A nanobody against a histidine phosphatase family protein

The target is a histidine phosphatase family protein from Actinomycetota. The site spans several helices and neighbouring loops, where glutamine, asparagine and acidic residues lie among small nonpolar patches.

Target sequence: MIYLIRHASAGDRYRWDGDDVDRPLDDRGQQQAADLAEALGGQPITQVLSSRAVRCQETVGQLANQLGLTIGVEPDLFEGAHQSATALVKNLAVDQNHQVVLCSHGDVIPEVLRDLIMGGLKISGGRGCAKASLWALSPTKGQLIAGHYYATAAEFQV

Starting nanobody: QVQLQESGGGLVQPGGSLRLSCSASGSISTFNYMGWYRQALGKQRELVANIFKGGSTYYIDSVKGRFTISRDNAKNMVYLQMNSLKPEDTAVYFCNALQIYSGRGYTVGSYWGQGTQVTVSS

Folding the sequences together gives this model.
Amino acid sequence: MIYLIRHASAGDRYRWDGDDVDRPLDDRGQQQAADLAEALGGQPITQVLSSRAVRCQETVGQLANQLGLTIGVEPDLFEGAHQSATALVKNLAVDQNHQVVLCSHGDVIPEVLRDLIMGGLKISGGRGCAKASLWALSPTKGQLIAGHYYATAAEFQV
Amino acid sequence: QVQLQESGGGLVQPGGSLRLSCSASGSISTFNYMGWYRQALGKQRELVANIFKGGSTYYIDSVKGRFTISRDNAKNMVYLQMNSLKPEDTAVYFCNALQIYSGRGYTVGSYWGQGTQVTVSS
Repeated sequence: MIYLIRHASAGDRYRWDGDDVDRPLDDRGQQQAADLAEALGGQPITQVLSSRAVRCQETVGQLANQLGLTIGVEPDLFEGAHQSATALVKNLAVDQNHQVVLCSHGDVIPEVLRDLIMGGLKISGGRGCAKASLWALSPTKGQLIAGHYYATAAEFQV
Repeated sequence: QVQLQESGGGLVQPGGSLRLSCSASGSISTFNYMGWYRQALGKQRELVANIFKGGSTYYIDSVKGRFTISRDNAKNMVYLQMNSLKPEDTAVYFCNALQIYSGRGYTVGSYWGQGTQVTVSS
């Protein structure tokens, strides 16, 4: 199982007075991050990977703490890296002994889903990329054949 | 390098109250958040409550209205006031702080106390 998560709410980038990579979650985003920790914290997740952006790391920080895992900073999840992100997701699907959380951005995740759908992924739950949403991607024999969209952590069910 | 020390755990009857304290060895104003996790025997660690740098708080549903997280930045303390305690609240309670270090390639520091036992039993 691969969980592909868009970072939670982080305010208005045009009102942020600093480097965009440093822009943190806002109060709603912190709530969304805690909701993700509650929703996914019971799953047998073995790895948490994130874009280096502060908002991505904060989105999965409470979940990683709850699971006793460290966050791996992954360049292939950063803004603009969608081709590398698709390759990363496909490579992780080959190892079916692990369940992985990936946190990335709104310019990456839709392109990854496009590439996977073109490769035969069947989707359910709609086709979106809301902040703090997640795609649950199901590998079969190392191939990603099914994906389910959850617009919020509260909608997540296994 | 941050050190966290919990105190205030113990044995209490159902319906009772406890106040957990967490002292930090440095300024808590720099953390992205601080909070409390708990682990019951034979169960996975779970988030209980967080207080974020901006002052907002989060609680899991099972403790809302009974537990209150607060902080004192001047004393570098975080507290968990636990009221109307139930046997299901029995666990080891851990203080946690998280900080992201922009000057080190955005590495994450996650700091934990040693835990304090809370037992709710008649």

All structures and binding changes here come from computation, not experiment. Residues are numbered sequentially along each chain rather than by an antibody scheme. Every edit is to the nanobody, and each variant is built on and compared with the incumbent, the best design so far.

S56K/N96Q replaces two hydrogen-bonding residues: S56 in CDR2 bonds to target D27, and N96 in CDR3 to target N65. The pair is predicted to weaken binding greatly, and no reliable complex emerges. The longer side chains may overshoot these close polar partners.

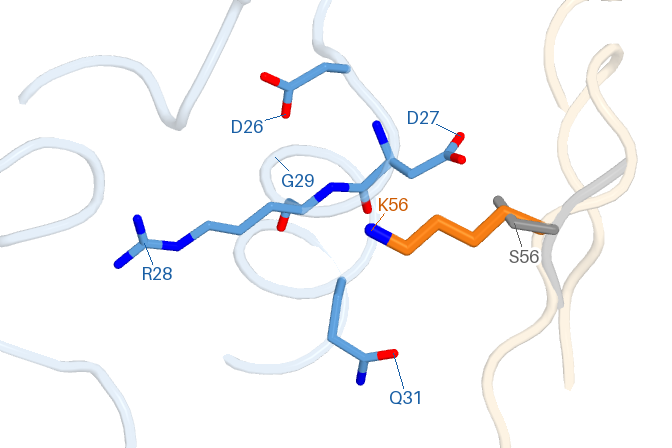
S56K overlaid on the incumbent's pose near target D27 and R28, with the old side chain gray, the new one orange and target residues blue. Only one of the repeated predictions is pictured each time, with dashes for its possible hydrogen bonds; some don't hold up in repeat predictions, and the text doesn't count them.

S110Q lengthens a CDR3 serine that hydrogen-bonds to target N65. This edit is predicted to strengthen binding greatly, and the variant becomes the incumbent. Q110 keeps that bond, adds hydrogen bonds to the backbone of target L69 and I71, and rests against I71. The amide's extra reach probably ties helix and loop together, outweighing contacts lost at binder L47 and L98.

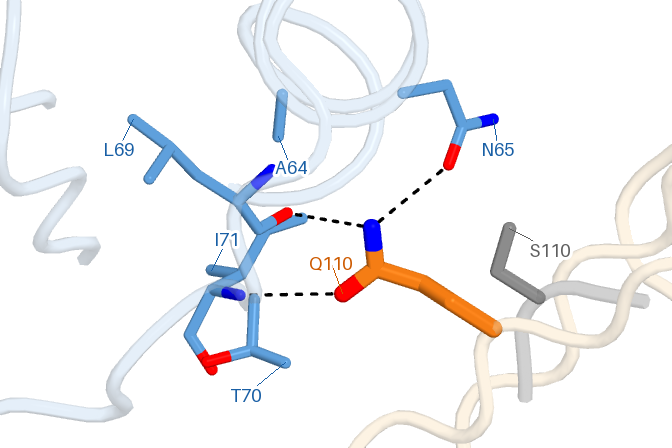
S110Q beside target N65, L69 and I71.

In S56N/I100E, the serine bonded to target D27 changes along with a CDR3 isoleucine lying against target V54 and Q57. Much weaker binding is predicted, with no dependable pose. A carboxylate near target V54 and the acidic E58 could be costly, though the edits cannot be separated.

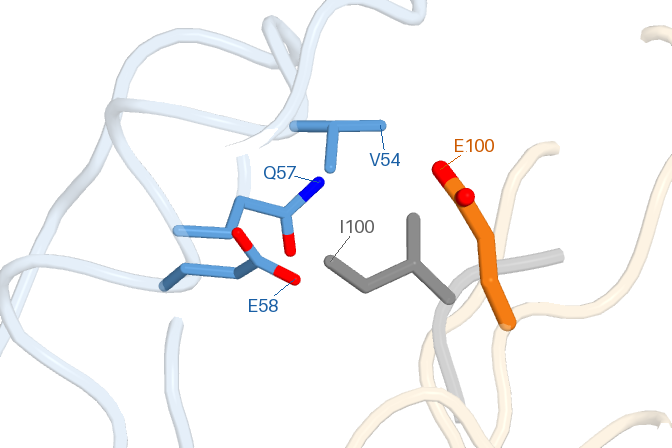
I100E overlaid on the incumbent's pose near target V54, Q57 and E58.

F52M/V108K alters two nonpolar contacts, CDR2 F52 on target Q30 and CDR3 V108 on target I71. Together the edits are predicted to weaken binding sharply. The nanobody's placement becomes uncertain, perhaps because a charge sits poorly against that isoleucine or because the aromatic ring is missed.

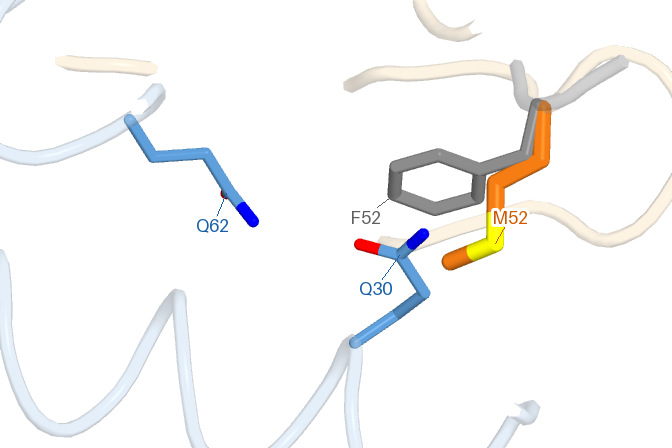
F52M overlaid on the incumbent's pose near target Q30 and Q62.

F52M/S102G combines the same edit beside target Q30 with removal of a CDR3 side chain that grazes target D22. Predicted binding falls steeply. M52 still meets Q30 and G102 makes only glancing contacts, while binder Y37 loses its packing on target Q66 and binder N50 its bond to target Q62. Added flexibility may unsettle the wider interface.

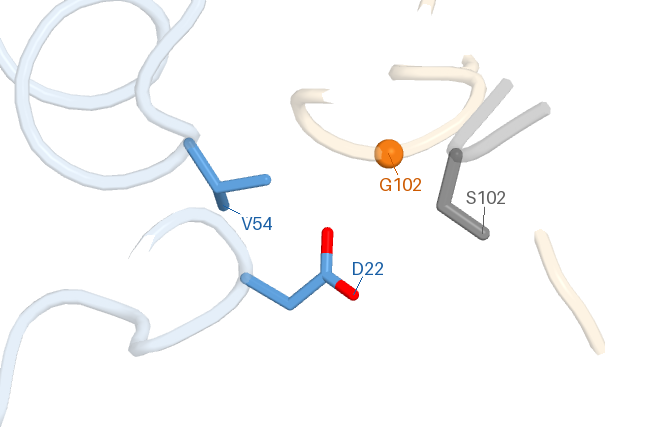
S102G near target D22 and V54.

F52Y/Y58D edits two CDR2 rings, F52 against target Q30 and Y58 against target Q31 and A34. The variant is predicted to bind far more weakly and yields no trustworthy pose. Tyrosine preserves the first ring, so trading the second for a short acid is the likelier cause.

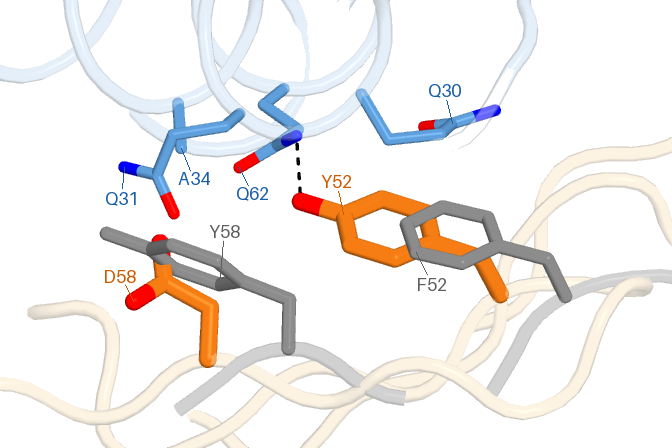
F52Y/Y58D with target Q30, Q31, A34 and Q62.

N50Y/Y58S adds a ring at CDR2 N50, which hydrogen-bonds to target Q62, and removes the one covering target Q31 and A34. This exchange is predicted to weaken binding substantially. Y50 lies against Q62 and bonds to target N65, but S58 hardly reaches its neighbours. The new contacts apparently cannot replace the lost packing.

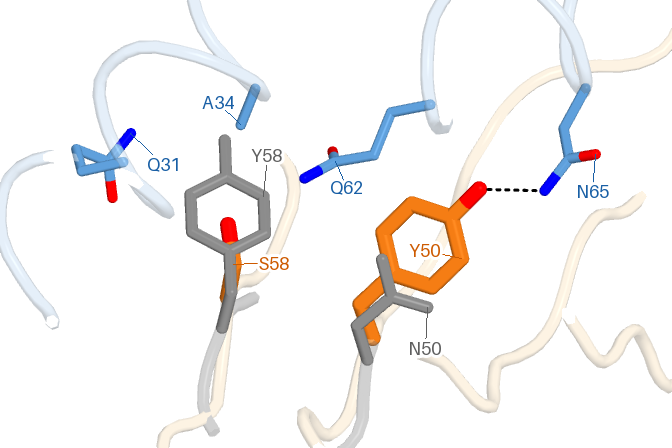
N50Y/Y58S with target Q31, A34, Q62 and N65.

F52Y/V108T introduces hydroxyls into the residues touching target Q30 and I71. The pair is predicted to strengthen binding, and both edits are carried forward. Both packing contacts survive, and T108 gains a hydrogen bond to target Q57. Binder Y101 and S102 add backbone bonds to target Q57 and R52, although binder N50 releases target Q62. Threonine plausibly helps by adding polarity within valine's shape, but its share is not isolated.

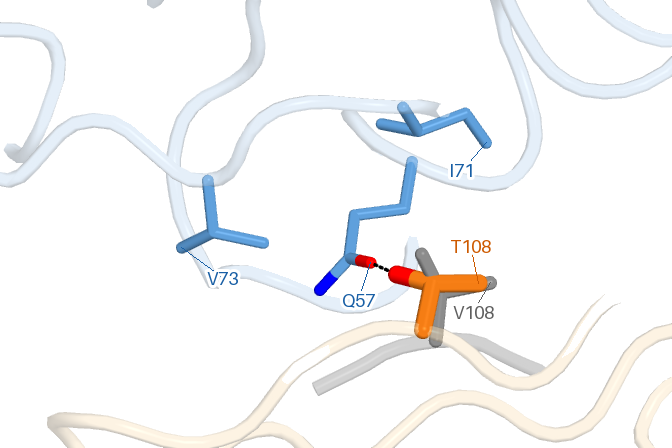
V108T among target Q57, I71 and V73.

Y58Q/S102W replaces the ring on target Q31 and A34, and a serine that now touches target V21 and bonds to D22 and, through its backbone, R52. A large loss of binding is predicted. No convincing complex forms; tryptophan may crowd the serine's niche, while glutamine offers less flat surface than tyrosine.

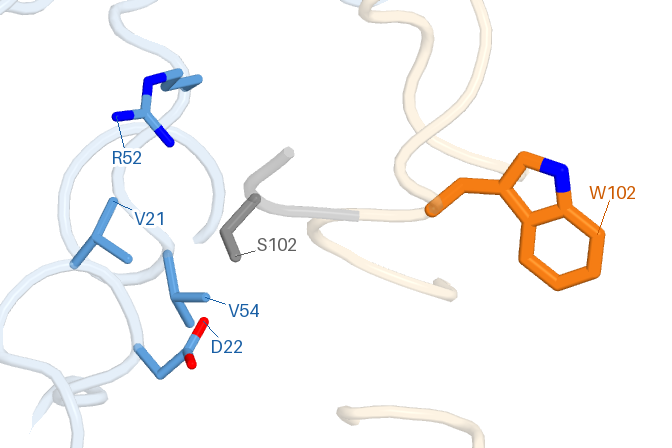
S102W overlaid on the incumbent's pose near target V21, D22 and R52.

I100A/R104L changes two CDR3 residues, I100 against target V54, Q57 and E58, and R104 against target R52. Binding is predicted to strengthen, making this variant the incumbent. A100 still touches V54 and Q57, L104 still touches R52, and binder L47 regains a backbone bond to target Q66. Less bulk may let the loop settle, and leucine may relieve repulsion between the arginines; either could account for the gain.

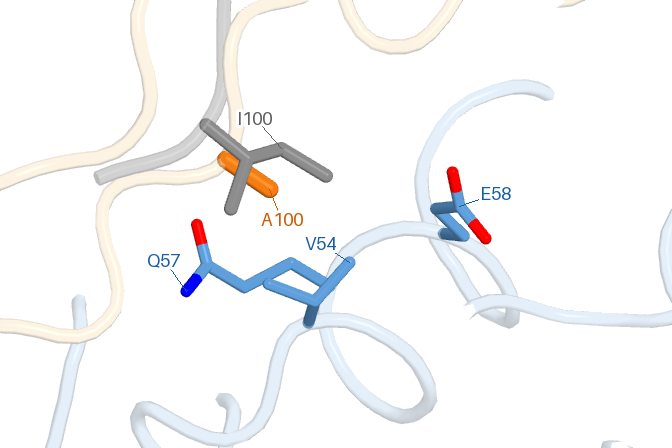
I100A beside target V54, Q57 and E58.

G103E/T108I alters a CDR3 glycine that skims target R52 and the threonine that bonds to target Q57 and touches I71. These edits are predicted to weaken binding severely, leaving the pose unresolved. Isoleucine cannot make the hydroxyl's bond, and glutamate may restrict the loop's turn.

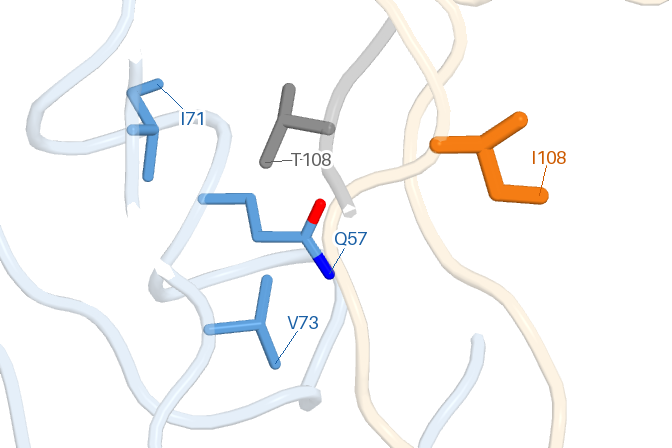
T108I overlaid on the incumbent's pose near target Q57, I71 and V73.

Y58W/Q110Y enlarges Y58, which now bonds to target Q31 while covering A34, and Q110, which links target N65 to the L69 and I71 backbone. The prediction is for much weaker binding, without a credible pose. Tyrosine cannot reproduce the amide's bonding pattern, and either ring may be too large.

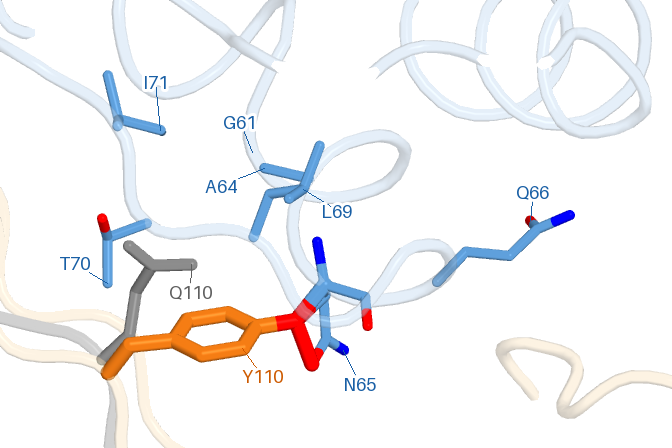
Q110Y near target N65, L69 and I71.

N32S/L98W changes two residues in marginal contact, CDR1 N32 near target V54 and E58, and CDR3 L98 near target G61 and I71. It is predicted to weaken binding greatly. Yet S32 bonds to E58, and W98 spreads across target Q57, E58, G61, N65 and I71. These gains do not explain the result, though contacts lost at framework Y37, Q44 and L47 suggest that the nanobody shifts.

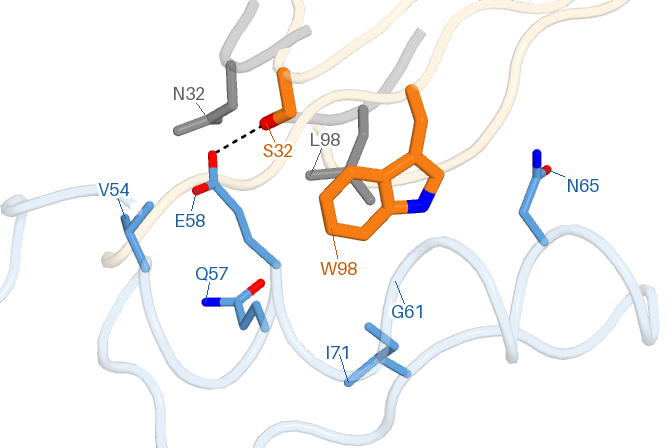
N32S/L98W with target Q57, E58, G61, N65 and I71.

Y101R/G103S replaces a CDR3 tyrosine whose backbone bonds to target Q57 and the glycine at the edge of target R52. Predicted binding is essentially unchanged, so the incumbent stays. R101 keeps the backbone bond, which presumably depends little on the side chain, and S103 only brushes target V73. New backbone bonds to target I71 and V73 may offset binder L104's lost contact with R52.

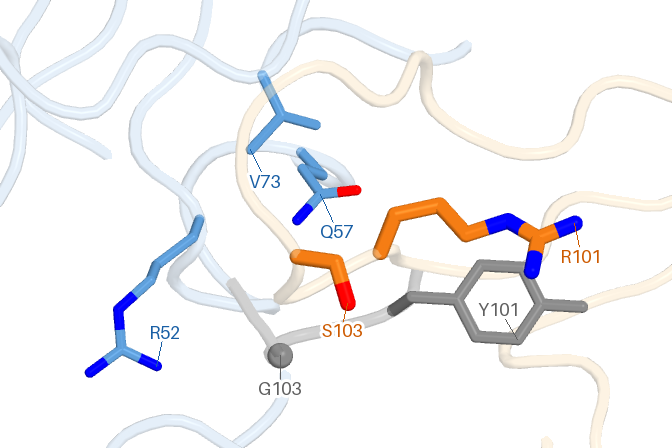
Y101R/G103S near target R52, Q57 and V73.

L98K puts a charge in place of the leucine lying just within reach of target G61 and I71. Alone, it is predicted to weaken binding drastically. There is no reliable pose to inspect, but the lysine may be partly buried without a compensating partner.

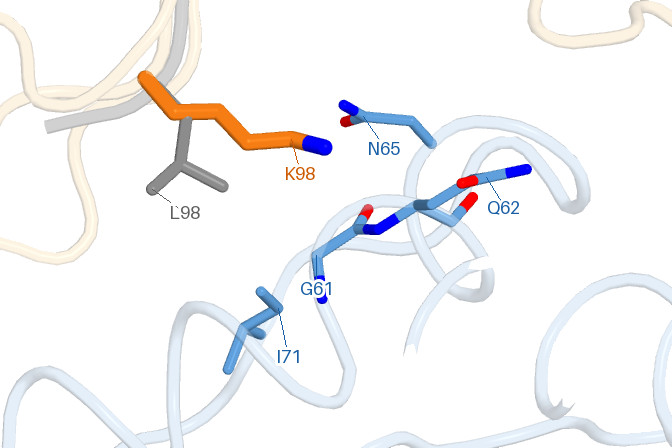
L98K overlaid on the incumbent's pose near target G61, N65 and I71.

A100V/S102E enlarges the alanine against target V54 and Q57 and the serine engaging target V21, D22 and R52. Far weaker binding is predicted, and the arrangement of the complex is uncertain. Glutamate may repel D22, and branched valine may fit less easily than alanine.

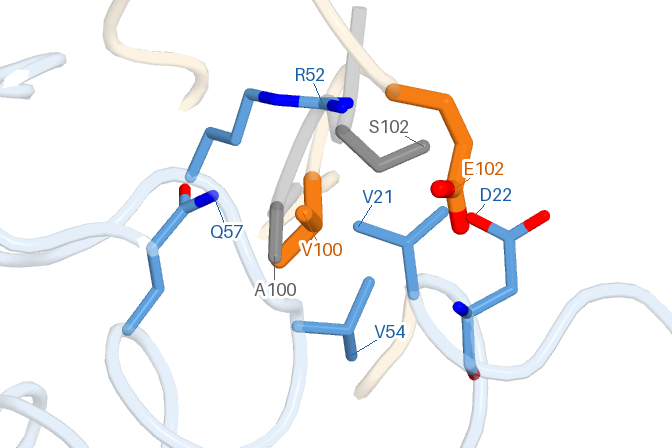
A100V/S102E overlaid on the incumbent's pose near target V21, D22, R52, V54 and Q57.

The best design overall carries F52Y/I100A/R104L/V108T/S110Q and is predicted to bind far more strongly than the starting nanobody.

Final sequence: QVQLQESGGGLVQPGGSLRLSCSASGSISTFNYMGWYRQALGKQRELVANIYKGGSTYYIDSVKGRFTISRDNAKNMVYLQMNSLKPEDTAVYFCNALQAYSGLGYTTGQYWGQGTQVTVSS

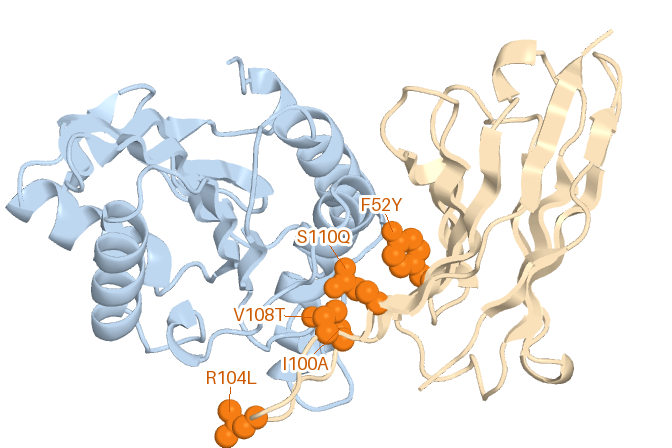
The final complex, with the target pale blue, the nanobody pale orange and side chains that differ from the start as orange spheres.

The predictions favor a binder that surrounds target N65 with Y37, N96, Q110 and W112. Glutamine at 110, which also reaches the target's loop backbone, is the only gain traced to a single edit. In CDR2, they favor an aromatic ring at 52 against target Q30 and tyrosine at 58 over target Q31 and A34. In CDR3, they favor compact residues: alanine at 100 against target V54, serine at 102 by target D22, and threonine at 108 between target Q57 and I71, along with uncharged leucine at 104 beside target R52. These preferences rest on paired edits and are less certain.

The predictions disfavor lysine at binder position 98 and, more tentatively, new charges at 56, 100, 102 or 108, large rings at 98, 102 or 110, and replacement of Y58. Side chains that just reach their partners while preserving the framework's contacts appear to suit this surface better than added bulk.